# Side-chain preferences at an antibody interface with a YgiT-type zinc finger domain

## The starting interface

The starting design is an antibody Fv that sits against a YgiT-type zinc finger domain protein, with both its heavy and light chains touching the target. Every structure and effect described here is predicted, and none rests on a measurement.

Target sequence: MKCMYCQGEMERGTAPFHIDRKSYHLMLDTIPAWVCAQCGEVYFDEAEADTIQQIIRAVDEKTEKMSVSV

Starting design: VH: QVQLVQSGAEVKKPGASVKVSCKASGYTFTKSFINWVRQAPRQGLEWMGMIATGFDTTRYAQKFKDRVTMTRDTSTSTVYMELSSLRSEDTAVYYCARFYLRDGVTRLDYWGQGTLVTVSS VL: DIVMTQTPLSLSVTPGQPASISCRSSESVLEKNGFSLLYWYLHKPGQPPQLLIYLASFQASGVPDRFSGSGSGTDFTLKISRVEAEDVGVYYCMQESEDSITFGGGTKVEIK

The two are predicted to dock like this:
Amino acid sequence: MKCMYCQGEMERGTAPFHIDRKSYHLMLDTIPAWVCAQCGEVYFDEAEADTIQQIIRAVDEKTEKMSVSV
Amino acid sequence: QVQLVQSGAEVKKPGASVKVSCKASGYTFTKSFINWVRQAPRQGLEWMGMIATGFDTTRYAQKFKDRVTMTRDTSTSTVYMELSSLRSEDTAVYYCARFYLRDGVTRLDYWGQGTLVTVSS
Amino acid sequence: DIVMTQTPLSLSVTPGQPASISCRSSESVLEKNGFSLLYWYLHKPGQPPQLLIYLASFQASGVPDRFSGSGSGTDFTLKISRVEAEDVGVYYCMQESEDSITFGGGTKVEIK
């Protein structure tokens, strides 16, 4: 398969995932991924993407319950 | 600290060309795309295209593909955008913006200060 | 080509009141890694555009908590919970597809 940005070859490997949210920072270190050999852009398969979304949803829900109105 | 510094304002006549520079600092230059976005007076933002800084890839918006050329010089960490066959409607502020390649989370996060190009007869 | 339509075109807000800006695309915004490639920018006079929200709902670094984004598919919203004087400017949504980047027409926010 080919990279969306640069047409480079996609290689099977792992990549980190991290984002900032209002009440937490999420970092997942070694997620199975396709990584472009030329530009390094990362693509997750549907299963990994769905898992990441579920984690974000769960943490959002739990941290929202712990929030204190200011 | 990430910075994008653009060349100064230009005044051109219709039919001429303009070449705007964008010098990057504070990050690994070759792991990015540099995008060019312009804004004509009283108009919205308009994407013109992008160039990879570390490999041979350019992508131009269909509207500009016959008149725009983007190049890079990795030794000076600089990108150039050249627009030819200028018309009065090309009068705009031209911005470069960084598209840094990281972890599948991409965005135009840092912008240059803008370069006013005025095309007048 | 994907057309991004913003509403309203302009918004006059009393300081401290909320504001809401809608962005609608002519076709579903591309998803990558489970995230919509949809972004919000603020363009103040005399300054370059400033990224506020990336991937529809993630707050960019240094952006105040009062800014939030939501939506999916063709419908996206930027909300400002309490508009302040420094929030004056033109707000743009932006989408990224495989072929191009397209901005919405802009929403001017001003204080009344």
């Amino acid at each position: 398969m080919k990279c969306m940005y640069c047409q480079g070859e996609m290689e099977r490997g792992t990549a980190p995932f991290h984002i900032d949210r209002k009440s937490y920072h999420l970092m997942l270190d070694t997620i199975p991924a396709w990584v472009c050999a030329q530009c390094g852009e990362v693509y997750f398969d549907e299963a990994e993407a769905d898992t990441i979304q579920q984690i974000i949803r769960a943490v959002d829900e739990k941290t929202e319950k712990m929030s204190v109105s200011v | 600290q990430v910075q994008l510094v653009q060349s100064g304002a230009e005044v051109k006549k219709p039919g001429a060309s303009v070449k705007v520079s964008c010098k990057a600092s504070g990050y690994t230059f070759t792991k990015s795309f540099i995008n060019w976005v312009r804004q004509a007076p009283r108009q919205g933002l308009e994407w013109m295209g992008m160039i990879a800084t570390g490999f041979d890839t350019t992508r131009y918006a269909q509207k500009f593909k016959d008149r725009v050329t983007m190049t890079r010089d990795t030794s000076t960490s600089t990108v150039y955008m050249e627009l030819s066959s200028l018309r009065s409607e090309d009068t705009a502020v031209y911005y470069c913006a960084r598209f840094y390649l990281r972890d599948g989370v991409t965005r135009l996060d840092y912008w240059g200060q803008g370069t006013l190009v005025t095309v007048s007869s | 080509d994907i057309v991004m339509t913003q509403t309203p075109l302009s918004l006059s807000v009393t300081p401290g009141q909320p504001a809401s800006i809608s962005c609608r695309s002519s076709e579903s915004v591309l998803e990558k890694n489970g995230f919509s490639l949809l972004y919000w920018y603020l363009h103040k006079p005399g300054q370059p555009p400033q990224l506020l929200i990336y991937l529809a709902s993630f707050q960019a670094s240094g952006v105040p908590d009062r800014f939030s984004g939501s939506g999916s598919g063709t419908d996206f919203t930027l909300k400002i919970s309490r508009v302040e004087a420094e929030d004056v400017g033109v707000y743009y949504c932006m989408q990224e597809s495989e072929d191009s980047i397209t901005f919405g027409g802009g929403t001017k926010v001003e204080i009344k």

Residues are numbered sequentially along each chain, rather than by an antibody convention. Binder residues are labelled heavy or light.

Target Y5, a loop residue, is surrounded by heavy F33, heavy F99 and light E96, which also hydrogen-bonds to it. Heavy R59 bonds to the backbone of target M4 and Y5, while heavy F55 rests on target C6, Q38 and C39. In CDR-L1, light K32 forms a salt bridge with target E41, light N33 bonds to the backbone of target V42 and F44, and light F35 lies against target F17, Q53 and I56. Light F58 covers target I19 and R21.

Each trial makes one substitution in the parent sequence, meaning the best design so far, and is judged against it.

## CDR-H3 and CDR-L1 along the target's G40–Y43 strand

Trial 1, heavy R102G, scores far above the starting design. The arginine only grazes target E41, whereas the glycine makes a backbone hydrogen bond to it, as heavy G104 now does too. Light S57 gains a bond to target R21. Heavy D103 loses its bond to target H18 and comes near the similarly charged E41. Glycine's small size and flexibility probably let the loop turn its backbone toward the target strand. This variant becomes the parent sequence.

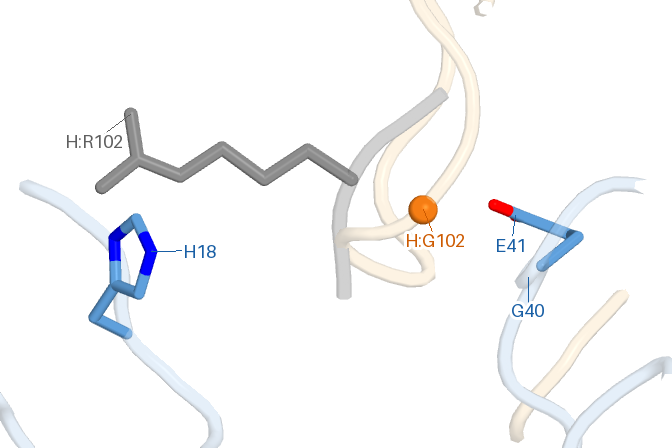
Heavy R102G, with the old side chain in gray, the new residue in orange and target H18, G40 and E41 in blue. Dashes in these pictures mark polar contacts in a single prediction; the text goes by what most predictions agree on, which may be fewer bonds.

In trial 2, light N33T ranks far lower and is discarded. Threonine touches target F44 and A49 and makes a backbone bond to Q53, but lacks asparagine's bonds to the backbone of target V42 and F44. The bond from heavy G104 to target E41 also disappears. An amide can donate and accept through separate atoms, an arrangement that a hydroxyl seems unable to replace here.

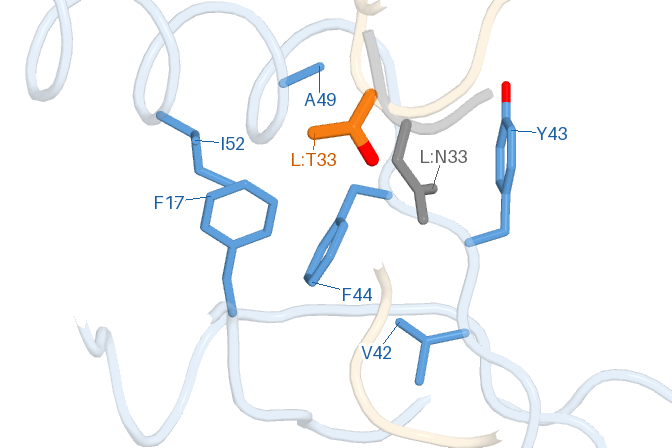
Light N33T beside target V42, Y43, F44 and A49.

Heavy G102H, in trial 3, is predicted to bind much more weakly. Histidine leans on target G40 and bonds to its backbone, but the backbone bonds from heavy positions 102 and 104 to target E41 are lost. As with arginine, a large side chain appears to prevent the conformation available to glycine, which is retained.

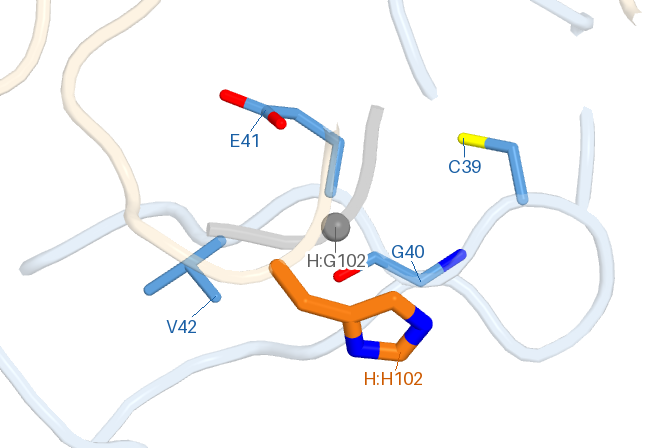
Heavy G102H with target C39, G40, E41 and V42.

Trial 4 introduces light K32R, which is inferior by the score. Arginine preserves the salt bridge to target E41 and the contact with Y43, and reaches M4. However, it gives up lysine's packing against target E41 and its bond to the V42 backbone, and heavy G104 no longer bonds to E41. The shape of the cation seems to matter alongside its charge, and lysine stays.

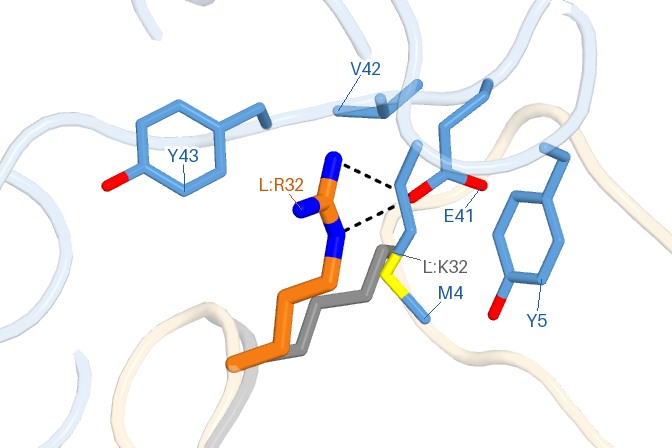
Light K32R among target M4, E41, V42 and Y43.

With heavy T106I, trial 5 scores below the parent sequence and is set aside. Threonine both touches target Y5 and hydrogen-bonds to it. Isoleucine contacts target Y5 and E41 but has no hydroxyl, so the missing bond is a plausible cost. The bond between light S57 and target R21 is lost as well.

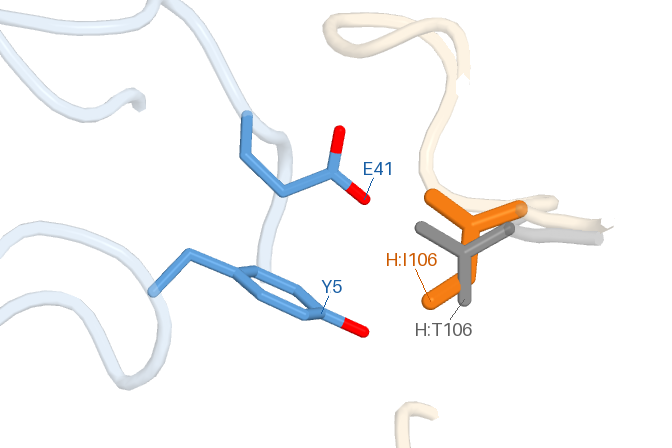
Heavy T106I next to target Y5 and E41.

Light N33W, in trial 6, is predicted to diminish binding greatly and is not kept. Tryptophan still bonds to the backbone of target V42 and rests against F44, but the bond to the F44 backbone is gone. Heavy G104 and heavy T106 also lose their bonds to target E41 and Y5, respectively, suggesting that the bulky ring disturbs the fit beyond its own loop.

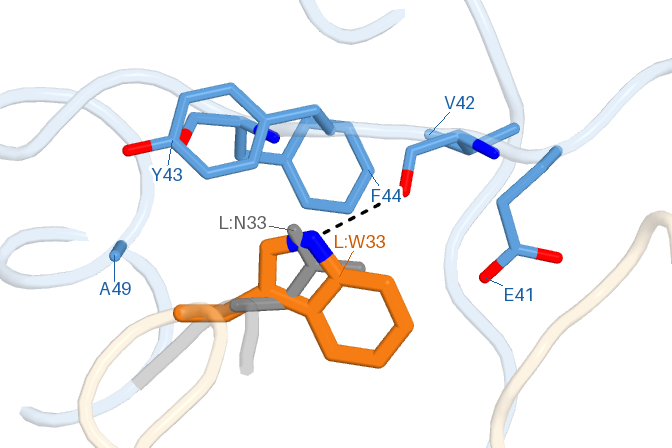
Light W33 replacing light N33 near target V42, Y43 and F44.

## CDR-H2 at the target's cysteines and CDR-L2 at its I19

Trial 7, heavy F55Y, ranks lower, so phenylalanine remains. Both rings lie against target C6, Q38 and C39, but only phenylalanine also reaches Y5 in this parent sequence. The added hydroxyl finds no bonding partner on the target that might offset the lost contact.

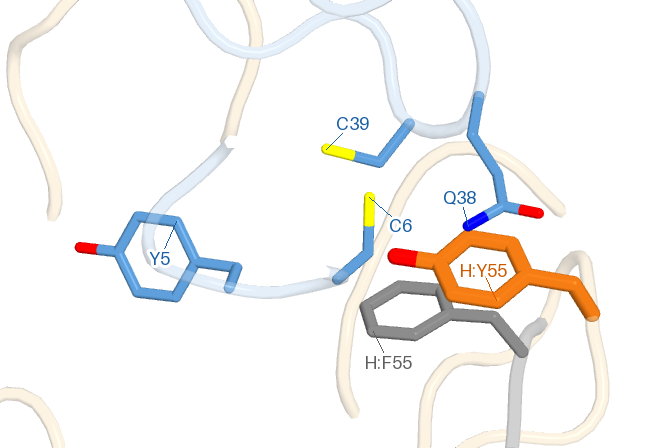
Heavy F55Y against target Y5, C6, Q38 and C39.

In trial 8, light F58I is predicted to bind more weakly and is dropped. Phenylalanine spans target I19, R21 and I56, whereas isoleucine touches only I19, and light S57 loses its bond to target R21. A side chain branched close to the backbone may fit this surface poorly.

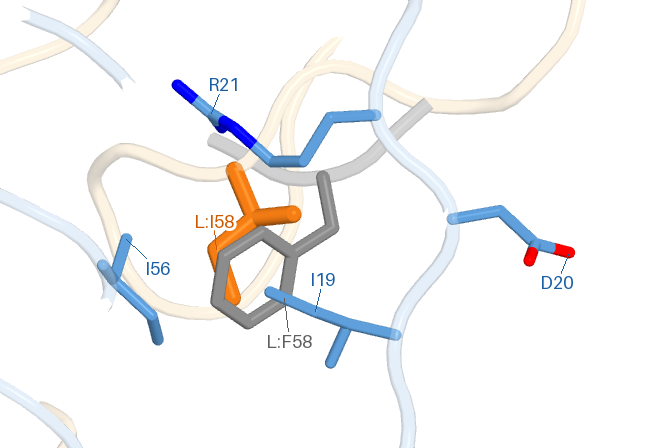
Light F58I facing target I19, D20, R21 and I56.

Heavy F55I, in trial 9, scores below the parent sequence, which stands. Isoleucine keeps contact with target C6 and Q38 but not with Y5 or C39. Heavy L101 shifts from target Y5 to E41, and heavy G102 loses its backbone bond to that glutamate. A broad aromatic ring may help seat the heavy chain as a whole.

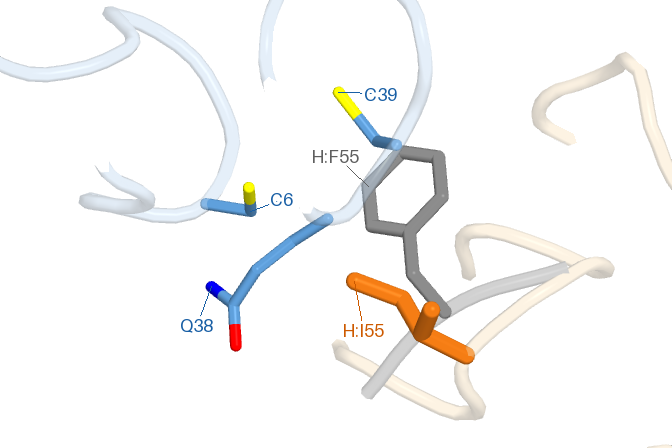
Heavy F55I near target C6, Q38 and C39, with the old binder superimposed on the new pose.

Trial 10, light F58K, ranks far lower and is not adopted. The variant cannot be placed reliably on the target, so its contacts are unknown. Phenylalanine's partners offer a possible reason: target I19 and I56 are hydrophobic and R21 is positive, an unfavorable setting for another cation.

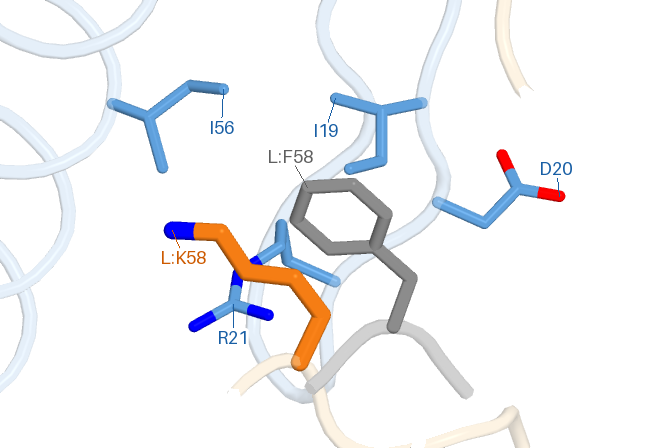
Light F58K with target I19, D20, R21 and I56.

## Side chains facing target F17, Y5 and I19

In trial 11, heavy V105L is predicted to boost binding. Valine merely brushes target F17, H18, I19 and E41, while leucine settles against the F17 ring. Its extra reach probably improves hydrophobic packing enough to outweigh the loss of the bond from light S57 to target R21. The substitution joins heavy R102G in the parent sequence.

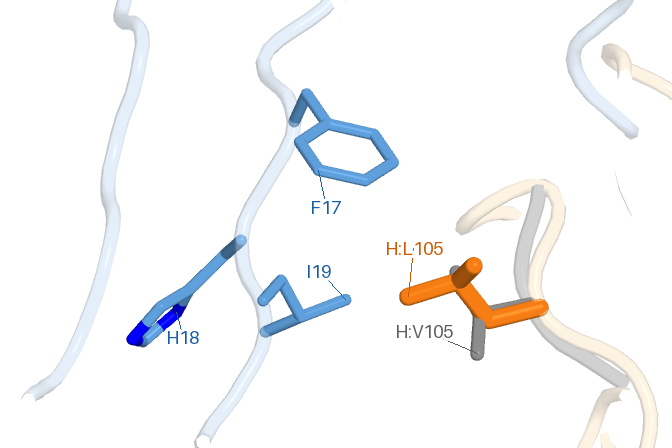
Heavy V105L alongside target F17, H18 and I19.

Heavy T106N, in trial 12, is far inferior by the score. Asparagine stays against target Y5 but hydrogen-bonds to E41 instead. Together with the isoleucine result, this suggests that the bond to target Y5 is what matters and that polarity alone is insufficient. Threonine is kept.

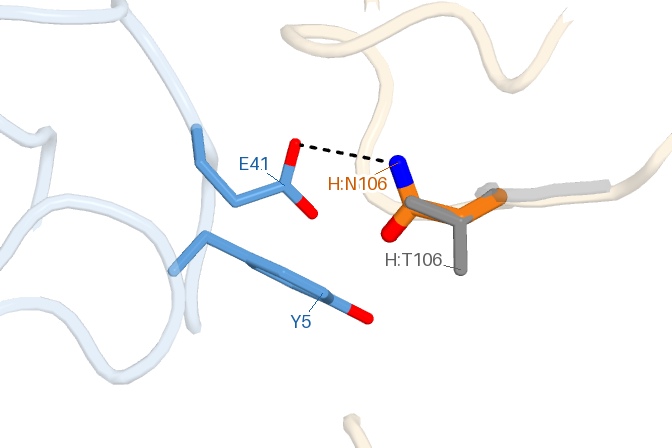
Heavy T106N beside target Y5 and E41.

Trial 13, light F58L, scores above the parent sequence and is carried forward. Leucine retains only target I19 from phenylalanine's partners, releasing R21 and I56, and light N33 loses contact with target Y43. These contacts do not explain the gain, since isoleucine also touches only target I19 yet ranks lower. Leucine's more distant branch point may suit the surface, although the two substitutions are made in different parent sequences.

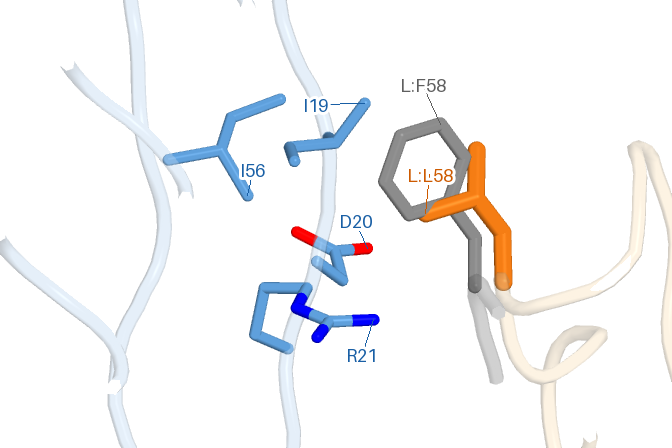
Light F58L near target I19, D20, R21 and I56.

## Around target M4, E41 and the cysteine loops

With light L37V, trial 14 is predicted to bind much more weakly, and leucine stays. Leucine only skims target M4 and Y5, and valine makes no lasting target contact. Target M4 meanwhile loses light K32 as a partner and gains light E98. So large an effect from so marginal a contact suggests that leucine supports the shape of CDR-L1.

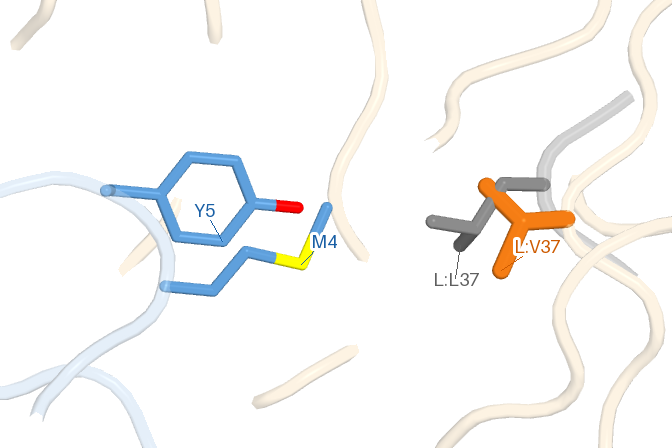
Light L37V with target M4 and Y5.

Heavy D103N, in trial 15, ranks lower. Asparagine keeps the backbone bond to target E41 and removes the negative charge beside it, which would ordinarily seem helpful. Target Y5 gains contact with heavy F55 and heavy L101 but loses packing from heavy R59. These changes give no clear reason for the outcome, and aspartate is retained.

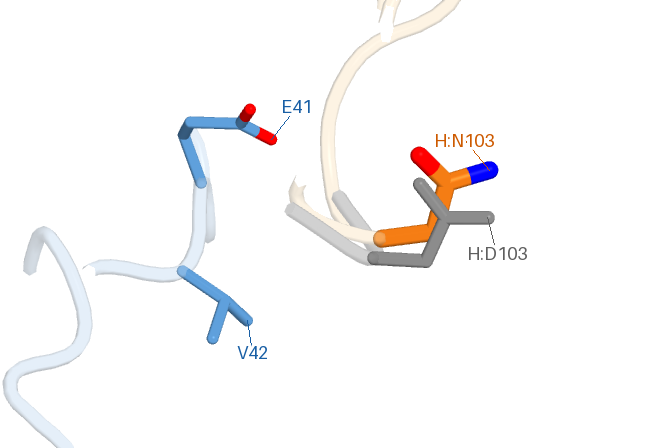
Heavy D103N next to target E41 and V42.

Trial 16 repeats heavy F55Y in the current parent sequence and scores about level with it, leaving phenylalanine in place. Both rings contact target C6, Q38 and C39. Here phenylalanine has no contact with target Y5 to lose, which may explain the difference from trial 7.

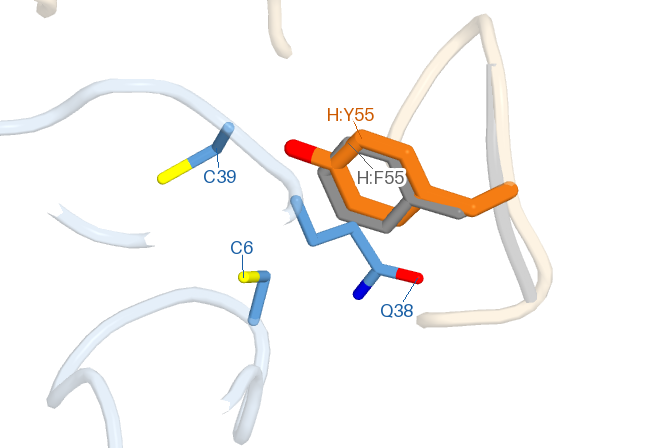
Heavy F55Y beside target C6, Q38 and C39.

## CDR-L1 beside target F44 and Q53

In trial 17, light N33I scores far below the parent sequence and is discarded. Isoleucine touches target F17 and F44 and makes a backbone bond to Q53, but its side chain cannot bond to the V42 and F44 backbone. Light K32 loses its packing against target E41 and Y43, and heavy D103 its backbone bond to E41. Every replacement tried for this asparagine forfeits the bond to target F44, pointing to the amide as the important feature.

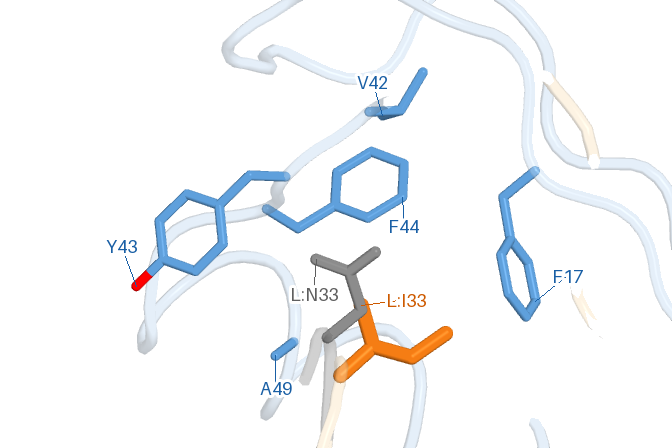
Light N33I among target F17, V42, Y43 and F44.

Light F35G, in trial 18, is predicted to diminish binding sharply and is not kept. Phenylalanine lies against target F17 and Q53, whereas glycine hardly reaches Q53. Light K32 loses contact with target M4, and light S57 its backbone bond to target R21. Light L37 now touches target M4, and light D65 forms a salt bridge with target K22, but these gains apparently cannot replace the ring.

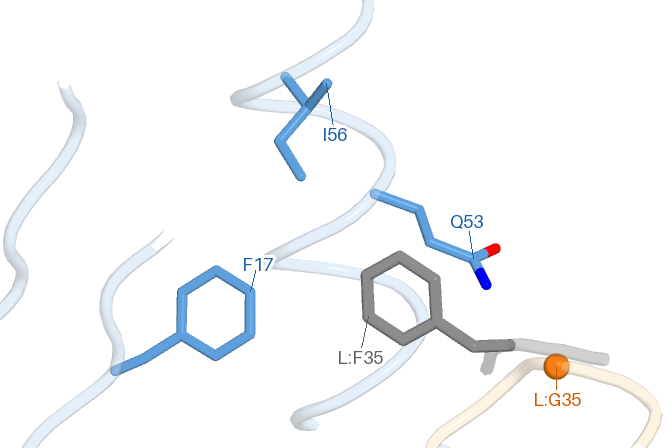
Light F35G facing target F17, Q53 and I56.

## The interface as a whole

The best design overall is that of trial 13, carrying heavy R102G, heavy V105L and light F58L. It ranks far higher than the starting design, and its interface is predicted with confidence.

Final design: VH: QVQLVQSGAEVKKPGASVKVSCKASGYTFTKSFINWVRQAPRQGLEWMGMIATGFDTTRYAQKFKDRVTMTRDTSTSTVYMELSSLRSEDTAVYYCARFYLGDGLTRLDYWGQGTLVTVSS VL: DIVMTQTPLSLSVTPGQPASISCRSSESVLEKNGFSLLYWYLHKPGQPPQLLIYLASLQASGVPDRFSGSGSGTDFTLKISRVEAEDVGVYYCMQESEDSITFGGGTKVEIK

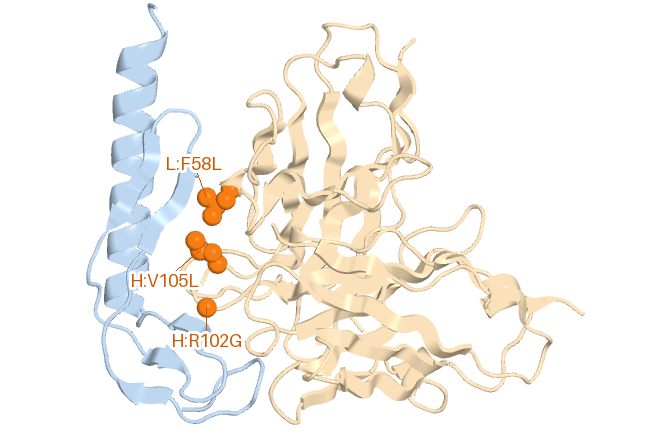
The whole final complex, with the target in pale blue, the binder in pale orange and the side chains that differ from the start as orange spheres.

The predictions favor a binder that encloses target Y5 and hydrogen-bonds along target E41 to F44. Around the tyrosine, this means threonine at heavy 106, alongside heavy F33, heavy R59, heavy F99 and light E96, which no trial varies. Along the strand, it means glycine at heavy 102, lysine at light 32 and asparagine at light 33. Aspartate is preferred to asparagine at heavy 103 despite the nearby negative charge.

Hydrophobic side chains flank these bonds. The predictions favor leucine at heavy 105 and phenylalanine at light 35 against target F17, leucine at light 58 against target I19, leucine at light 37, and an aromatic ring at heavy 55, where phenylalanine is the safer choice. They weigh most heavily against bulk at heavy 102, loss of the amide at light 33, asparagine at heavy 106, lysine at light 58, and shortening light 35 to glycine or light 37 to valine.